# Nanobody mutants against an antibiotic biosynthesis monooxygenase

The target is an antibiotic biosynthesis monooxygenase from Micrococcales.

Target sequence: MADNKTTGENSSYMLHGRLRSTAGEGDTLASILSEQERSEPMPGCRLYLVARDPQDADAVWVTEVWDTEAAHCASLEIPAVQERIARAMPIIDREGMTQQELVAVAGIPSAP

Starting nanobody, numbered sequentially along the chain: EVQLVESGGGLVKPGGSLRLSCAASGFTISTYLMAWFRQAPGKEREFVSAIFPDGITGYARSVKGRFTISRDNAKNSLYLQMNSLRAEDTAVYYCAASSGRDREEIFGNYQYWGQGTLVTVSS

Every structure here is predicted, and every binding outcome is computed from those structures rather than measured.

## 1. Phe52His

Predicted binding worsens with Phe52His in CDR2. The binder's Phe52 lies against Gln82, Ile85, Ala86 and Met89 on a target helix, whereas histidine keeps only Gln82 and Ile85. The smaller, more polar ring probably covers this largely hydrophobic patch less well. The starting design remains the parent.

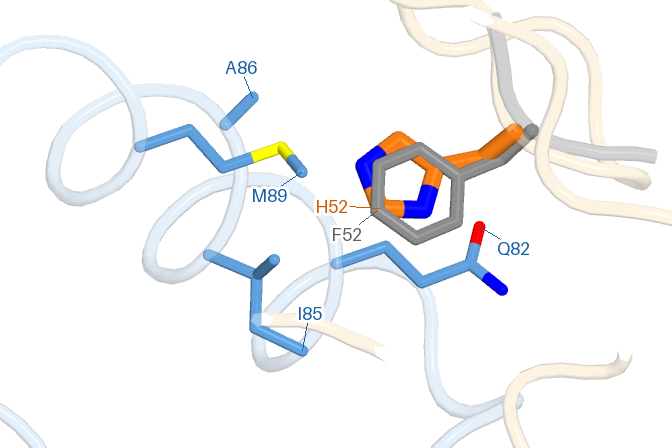
Phe52His, with the old side chain in gray, the new one in orange, and target Gln82, Ile85, Ala86 and Met89 in blue. The close-ups each come from a single predicted structure, whose polar contacts are dashed; only those that persist from model to model count as bonds in the text.

## 2. Tyr110Arg

Tyr110Arg in CDR3 renders the nanobody neither more nor less potent in modelled binding. Tyrosine only grazes target Met89 and Arg94, and arginine finds no consistent partner, so little seems to be at stake. Elsewhere, binder Asn109 gains contact with target Arg94, while binder Phe107 loses target Met97. The parent stays.

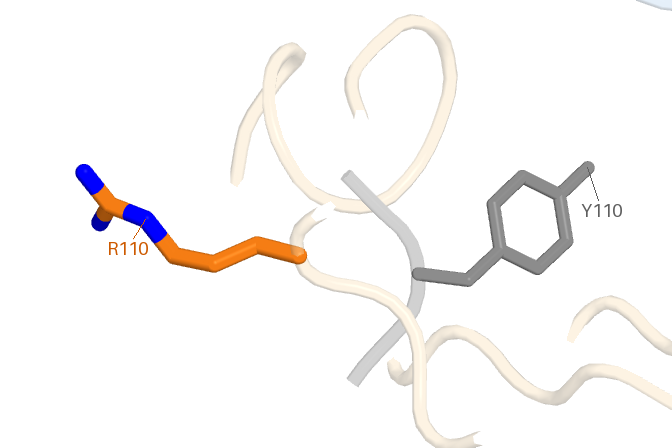
Tyr110Arg, with the old binder laid onto the new pose and no target residue close enough to draw.

## 3. Asp54Leu and Asp102Asn

Asp54Leu in CDR2 and Asp102Asn in CDR3 leave the nanobody a stronger predicted binder. Leu54 packs against target Pro79, which the aspartate hardly reaches. Asn102 removes a negative charge that sits near target Glu101. Added hydrophobic contact and reduced repulsion could each help, but their shares cannot be separated. The gain comes despite binder Leu33 and Phe107 losing target Met89 and Met97, respectively. Both mutations enter the new parent.

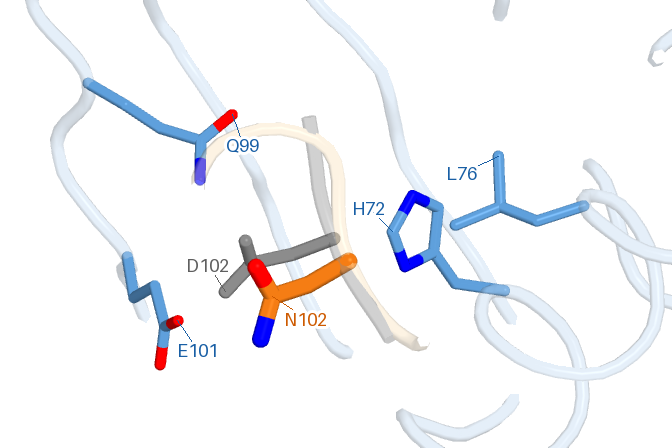
Asp102Asn with target His72, Leu76, Gln99 and Glu101.

## 4. Tyr59Asp

Computed binding holds with Tyr59Asp in CDR2. Either side chain merely brushes target Pro90, which may explain why trading an aromatic ring for a charge matters so little. The mutation is not kept.

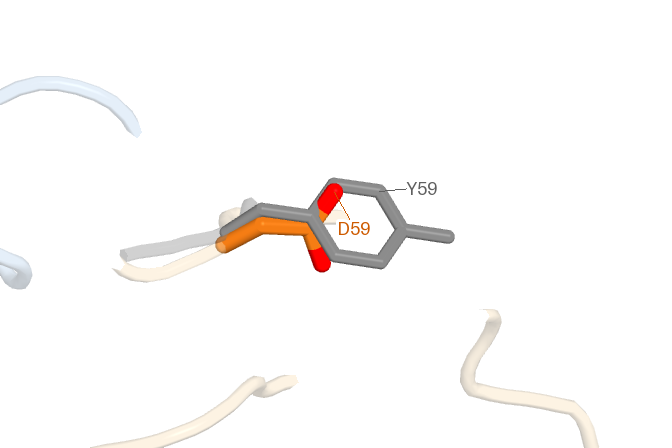
Tyr59Asp, with no target residue near enough to show.

## 5. Phe107Gln

Phe107Gln in CDR3 is predicted to render the nanobody far less potent at binding. In the parent, the ring nestles among target Leu19, Ile85, Ala88, Met89 and Ile92, a hydrophobic pocket formed by strand, helix and loop. The mutant cannot be placed reliably on the target, so its contacts are unknown. A polar amide is probably a poor substitute for this aromatic anchor. The parent keeps Phe107.

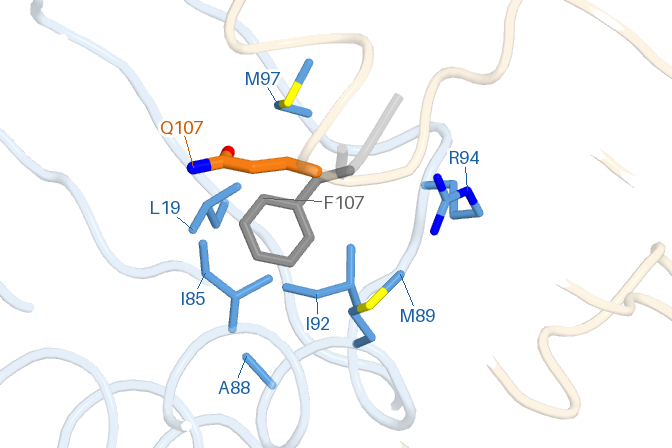
Phe107Gln laid onto the parent's pose, with target Leu19, Ile85, Ala88, Met89, Ile92, Arg94 and Met97.

## 6. Glu104Ile

Glu104Ile in CDR3 leaves an equally good binder in the prediction. Glutamate rests on target Met97, and isoleucine extends that contact to Thr98 and Gln99. Binder Leu33, Phe47 and Phe107 also gain packing, but binder Gly108 loses its backbone hydrogen bond to target Arg94. These changes may offset one another. The parent is unchanged.

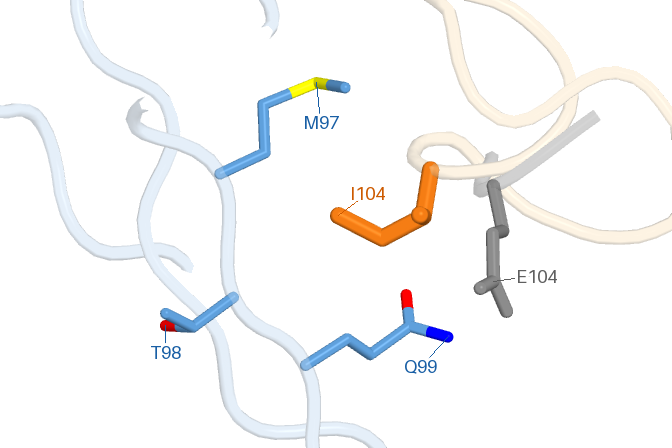
Glu104Ile beside target Met97, Thr98 and Gln99.

## 7. Ile56Lys

Modelled binding worsens with Ile56Lys in CDR2. Isoleucine covers Pro79, Gln82 and Glu83 on the target helix, while lysine retains only Glu83. A positive charge beside glutamate looks attractive, but no salt bridge appears, and the branched hydrocarbon's packing seems to be worth more. Ile56 stays.

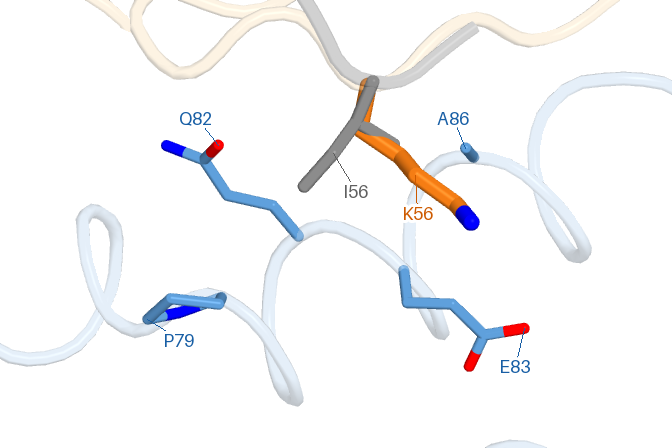
Ile56Lys with target Pro79, Gln82, Glu83 and Ala86.

## 8. Arg103Met

Arg103Met in CDR3 renders predicted binding neither stronger nor weaker. Arginine's salt bridge with target Glu64 gives way to glancing contact with target Leu76, Met97 and Gln99, and binder Glu104 loses its packing on target Met97. The bridge may bring little net benefit, since pairing charges means stripping water from them. The parent retains arginine.

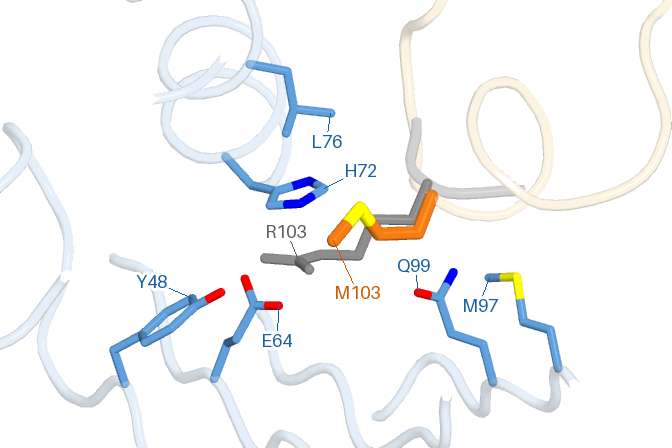
Arg103Met among target Tyr48, Glu64, His72, Leu76, Met97 and Gln99.

## 9. Gly58Ser

Gly58Ser in CDR2 leaves the nanobody a stronger binder by prediction. Glycine, lacking a side chain, scarcely meets target Ala86. Serine packs against that residue and hydrogen-bonds to its backbone, suggesting that a small polar group suits this gap beside the helix. This mutant becomes the parent.

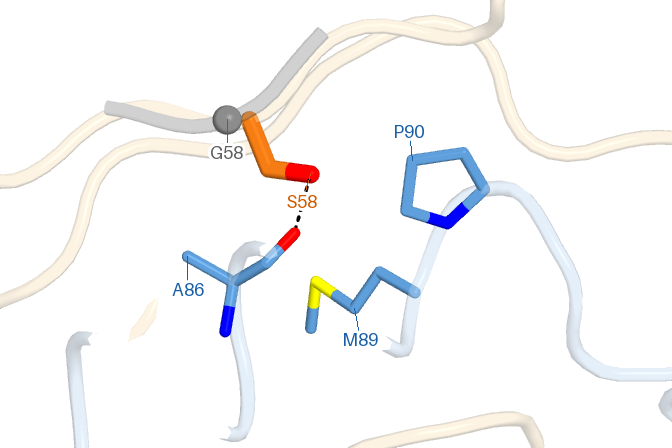
Gly58Ser with target Ala86, Met89 and Pro90.

## 10. Phe52Arg

Predicted binding worsens sharply with Phe52Arg in CDR2. Phenylalanine spans target Gln82, Ile85, Ala86 and Met89, whereas the arginine mutant yields no trustworthy bound arrangement. Together with the histidine result, this suggests that the patch needs a broad nonpolar face and accommodates charge poorly. The parent keeps Phe52.

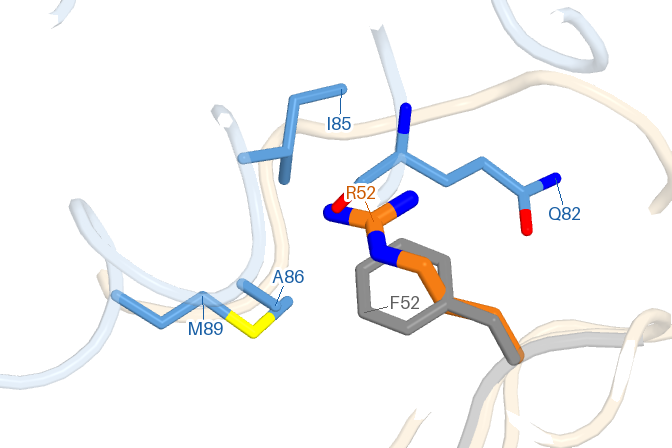
Phe52Arg laid onto the parent's pose, with target Gln82, Ile85, Ala86 and Met89.

## 11. Thr57Val

Thr57Val in CDR2 makes the nanobody no more or less potent in computed binding. Valine replaces a hydroxyl with a methyl while preserving the branched shape. Both residues only skim target Ala86, so the hydroxyl appears dispensable. The mutation is not carried forward.

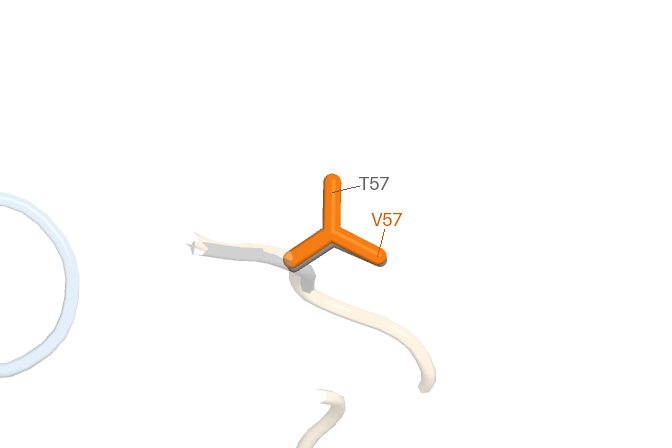
Thr57Val, with no target residue close enough to draw.

## 12. Pro53Thr

Pro53Thr in CDR2 yields a stronger predicted binder. Proline sits at the edge of contact with target Gln82 and cannot donate a hydrogen bond, while threonine hydrogen-bonds to target Glu77 and Gln82. Binder Leu54 also gains a backbone hydrogen bond to target Gln82, and binder Asn102 gains packing and a hydrogen bond with target Gln99. Both the hydroxyl and a less constrained backbone may contribute. This mutant is the new parent.

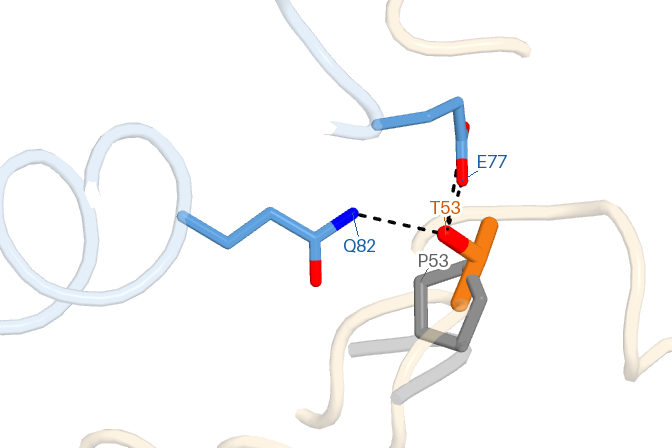
Pro53Thr beside target Glu77 and Gln82.

## 13. Asn102Tyr and Tyr110Ser

Binding is expected to hold with Asn102Tyr and Tyr110Ser, both in CDR3. Asn102 hydrogen-bonds to target Gln99 and Glu101, whereas Tyr102 only grazes target Leu76. Ser110 keeps tyrosine's faint contact with target Arg94 but not with Met89. Unless the mutations compensate for each other, the asparagine's bonds seem to add little. Neither mutation is kept.

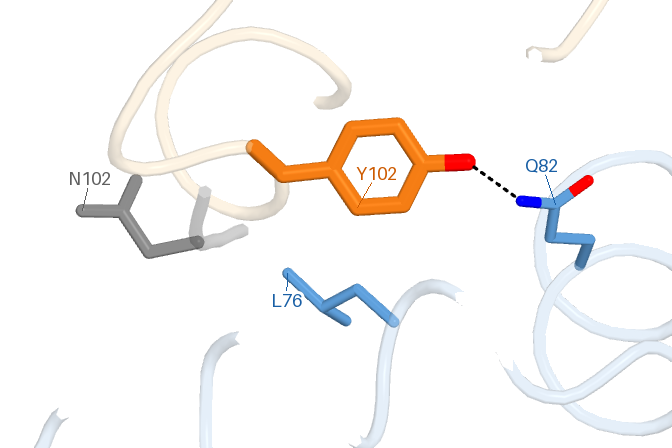
Asn102Tyr, with the old binder laid onto the new pose, beside target Leu76 and Gln82.

## 14. Ser58Met and Arg103Val

Ser58Met in CDR2 and Arg103Val in CDR3 render the nanobody much less potent in modelled binding. Met58 still contacts target Ala86 and Met89 but lacks serine's hydrogen bond. Val103 meets target Met97, giving up arginine's packing on target Leu19 and Val62 and its salt bridge with Glu64.

Binder Phe47 also loses target Pro90, and binder Phe52 loses target Ala86 and Met89. The bulkier methionine may displace these rings, or the short valine may leave a gap, but neither mutation is tested alone. The parent stays.

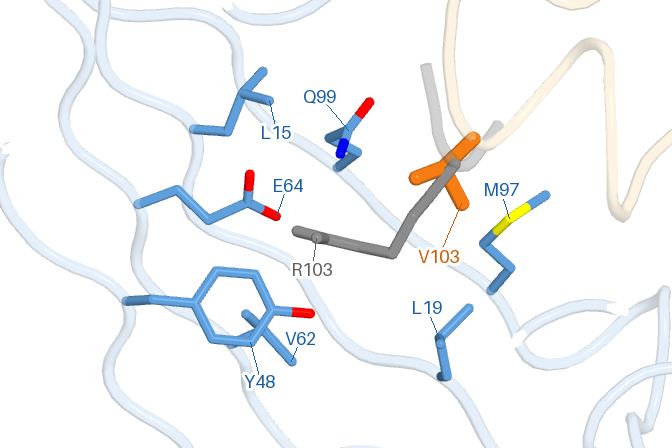
Arg103Val with target Leu15, Leu19, Tyr48, Val62, Glu64, Met97 and Gln99.

## 15. Tyr110Trp

Tyr110Trp in CDR3 leaves the nanobody an equally good predicted binder. The larger ring packs against target Met89, which tyrosine only brushes, and binder Glu44 no longer sits near the like charge of target Glu95. However, binder Asn102 loses its packing and hydrogen bond with target Gln99. The effects may be small or may cancel. The parent keeps tyrosine.

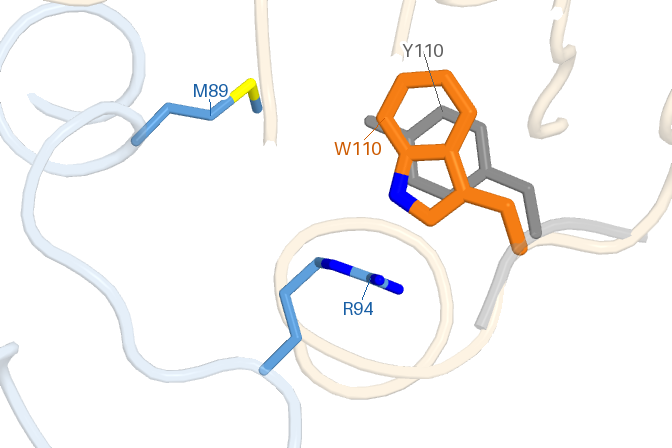
Tyr110Trp beside target Met89 and Arg94.

## 16. Asn102Thr

Computed binding holds with Asn102Thr in CDR3. Threonine gives up the hydrogen bonds to target Gln99 and Glu101 and makes only light contact. Binder Arg103 gains a hydrogen bond to target Gln99, while binder Arg101 loses its backbone bond to target His72. Again, asparagine's particular bonds appear replaceable. The parent is unchanged.

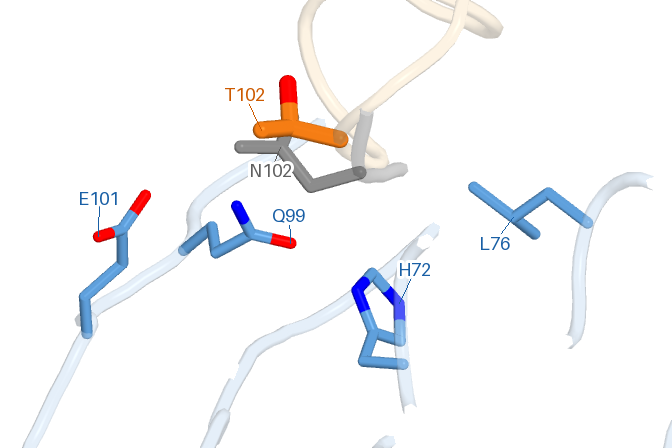
Asn102Thr with target His72, Leu76, Gln99 and Glu101.

## 17. Arg103Trp

Arg103Trp in CDR3 renders the nanobody neither more nor less potent in predicted binding. Tryptophan loses the salt bridge with target Glu64 but keeps target Leu19 and Val62, adds packing on Gly17, Arg18, Met97 and Gln99, and forms a backbone hydrogen bond with Gln99. Binder Arg101 and Asn102 lose their bonds to target His72 and Gln99, respectively. Broader packing plausibly balances the polar losses. Arg103 stays.

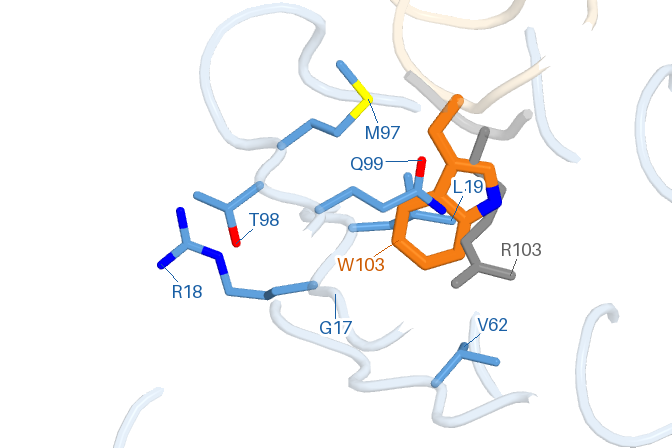
Arg103Trp among target Gly17, Arg18, Leu19, Val62, Met97, Thr98 and Gln99.

## 18. Glu104His

Glu104His in CDR3 leaves modelled binding about as good as the parent's. The side chain's contact shifts from target Met97 to Gln99, while binder Phe107 picks up target Met97. As with isoleucine, the position seems tolerant of quite different chemistry. The mutation is not kept.

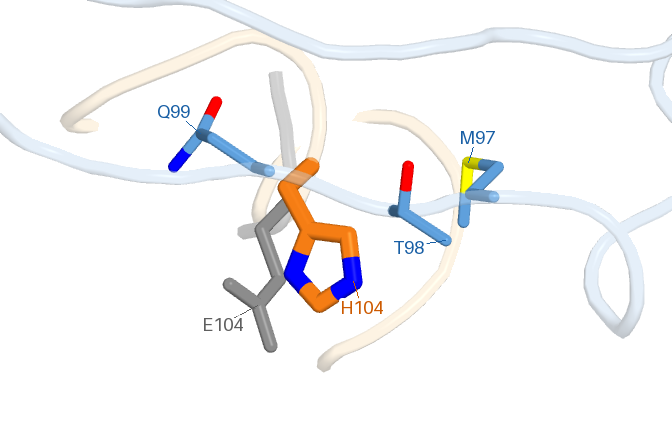
Glu104His beside target Met97, Thr98 and Gln99.

## What this target wants from a binder

The best design overall is mutant 12, which carries Pro53Thr, Asp54Leu, Gly58Ser and Asp102Asn. It is predicted to bind far better than the starting nanobody, and its interface is modelled with confidence.

Final sequence: EVQLVESGGGLVKPGGSLRLSCAASGFTISTYLMAWFRQAPGKEREFVSAIFTLGITSYARSVKGRFTISRDNAKNSLYLQMNSLRAEDTAVYYCAASSGRNREEIFGNYQYWGQGTLVTVSS

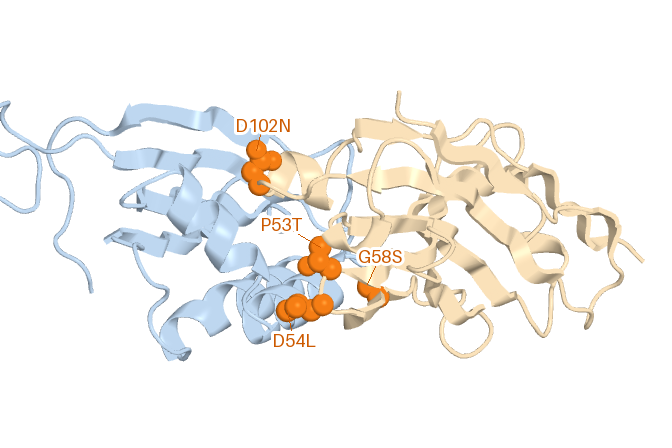
The whole final complex, with the target in pale blue, the binder in pale orange, and side chains that differ from the start as orange spheres.

The predictions favor a hydrophobic core built on binder Phe52 and Phe107, both contacting target Ile85 and Met89, with binder Ile56 covering the helix near target Pro79. Around that core they favor small hydroxyl side chains: Thr53 for target Glu77 and Gln82, and Ser58 for the backbone of target Ala86. They also prefer leucine at binder position 54 together with an uncharged residue at 102, near target Glu101, over aspartates at both.

Binder positions 57, 59, 104 and 110 accept the substitutions tried without predicted gain, even where contacts increase. Position 103 accepts arginine, methionine or tryptophan, so a sizeable side chain serves with or without a salt bridge.

The predictions argue against polar or charged replacements at binder positions 52, 56 and 107, and against combining a bulky methionine at 58 with a short valine at 103.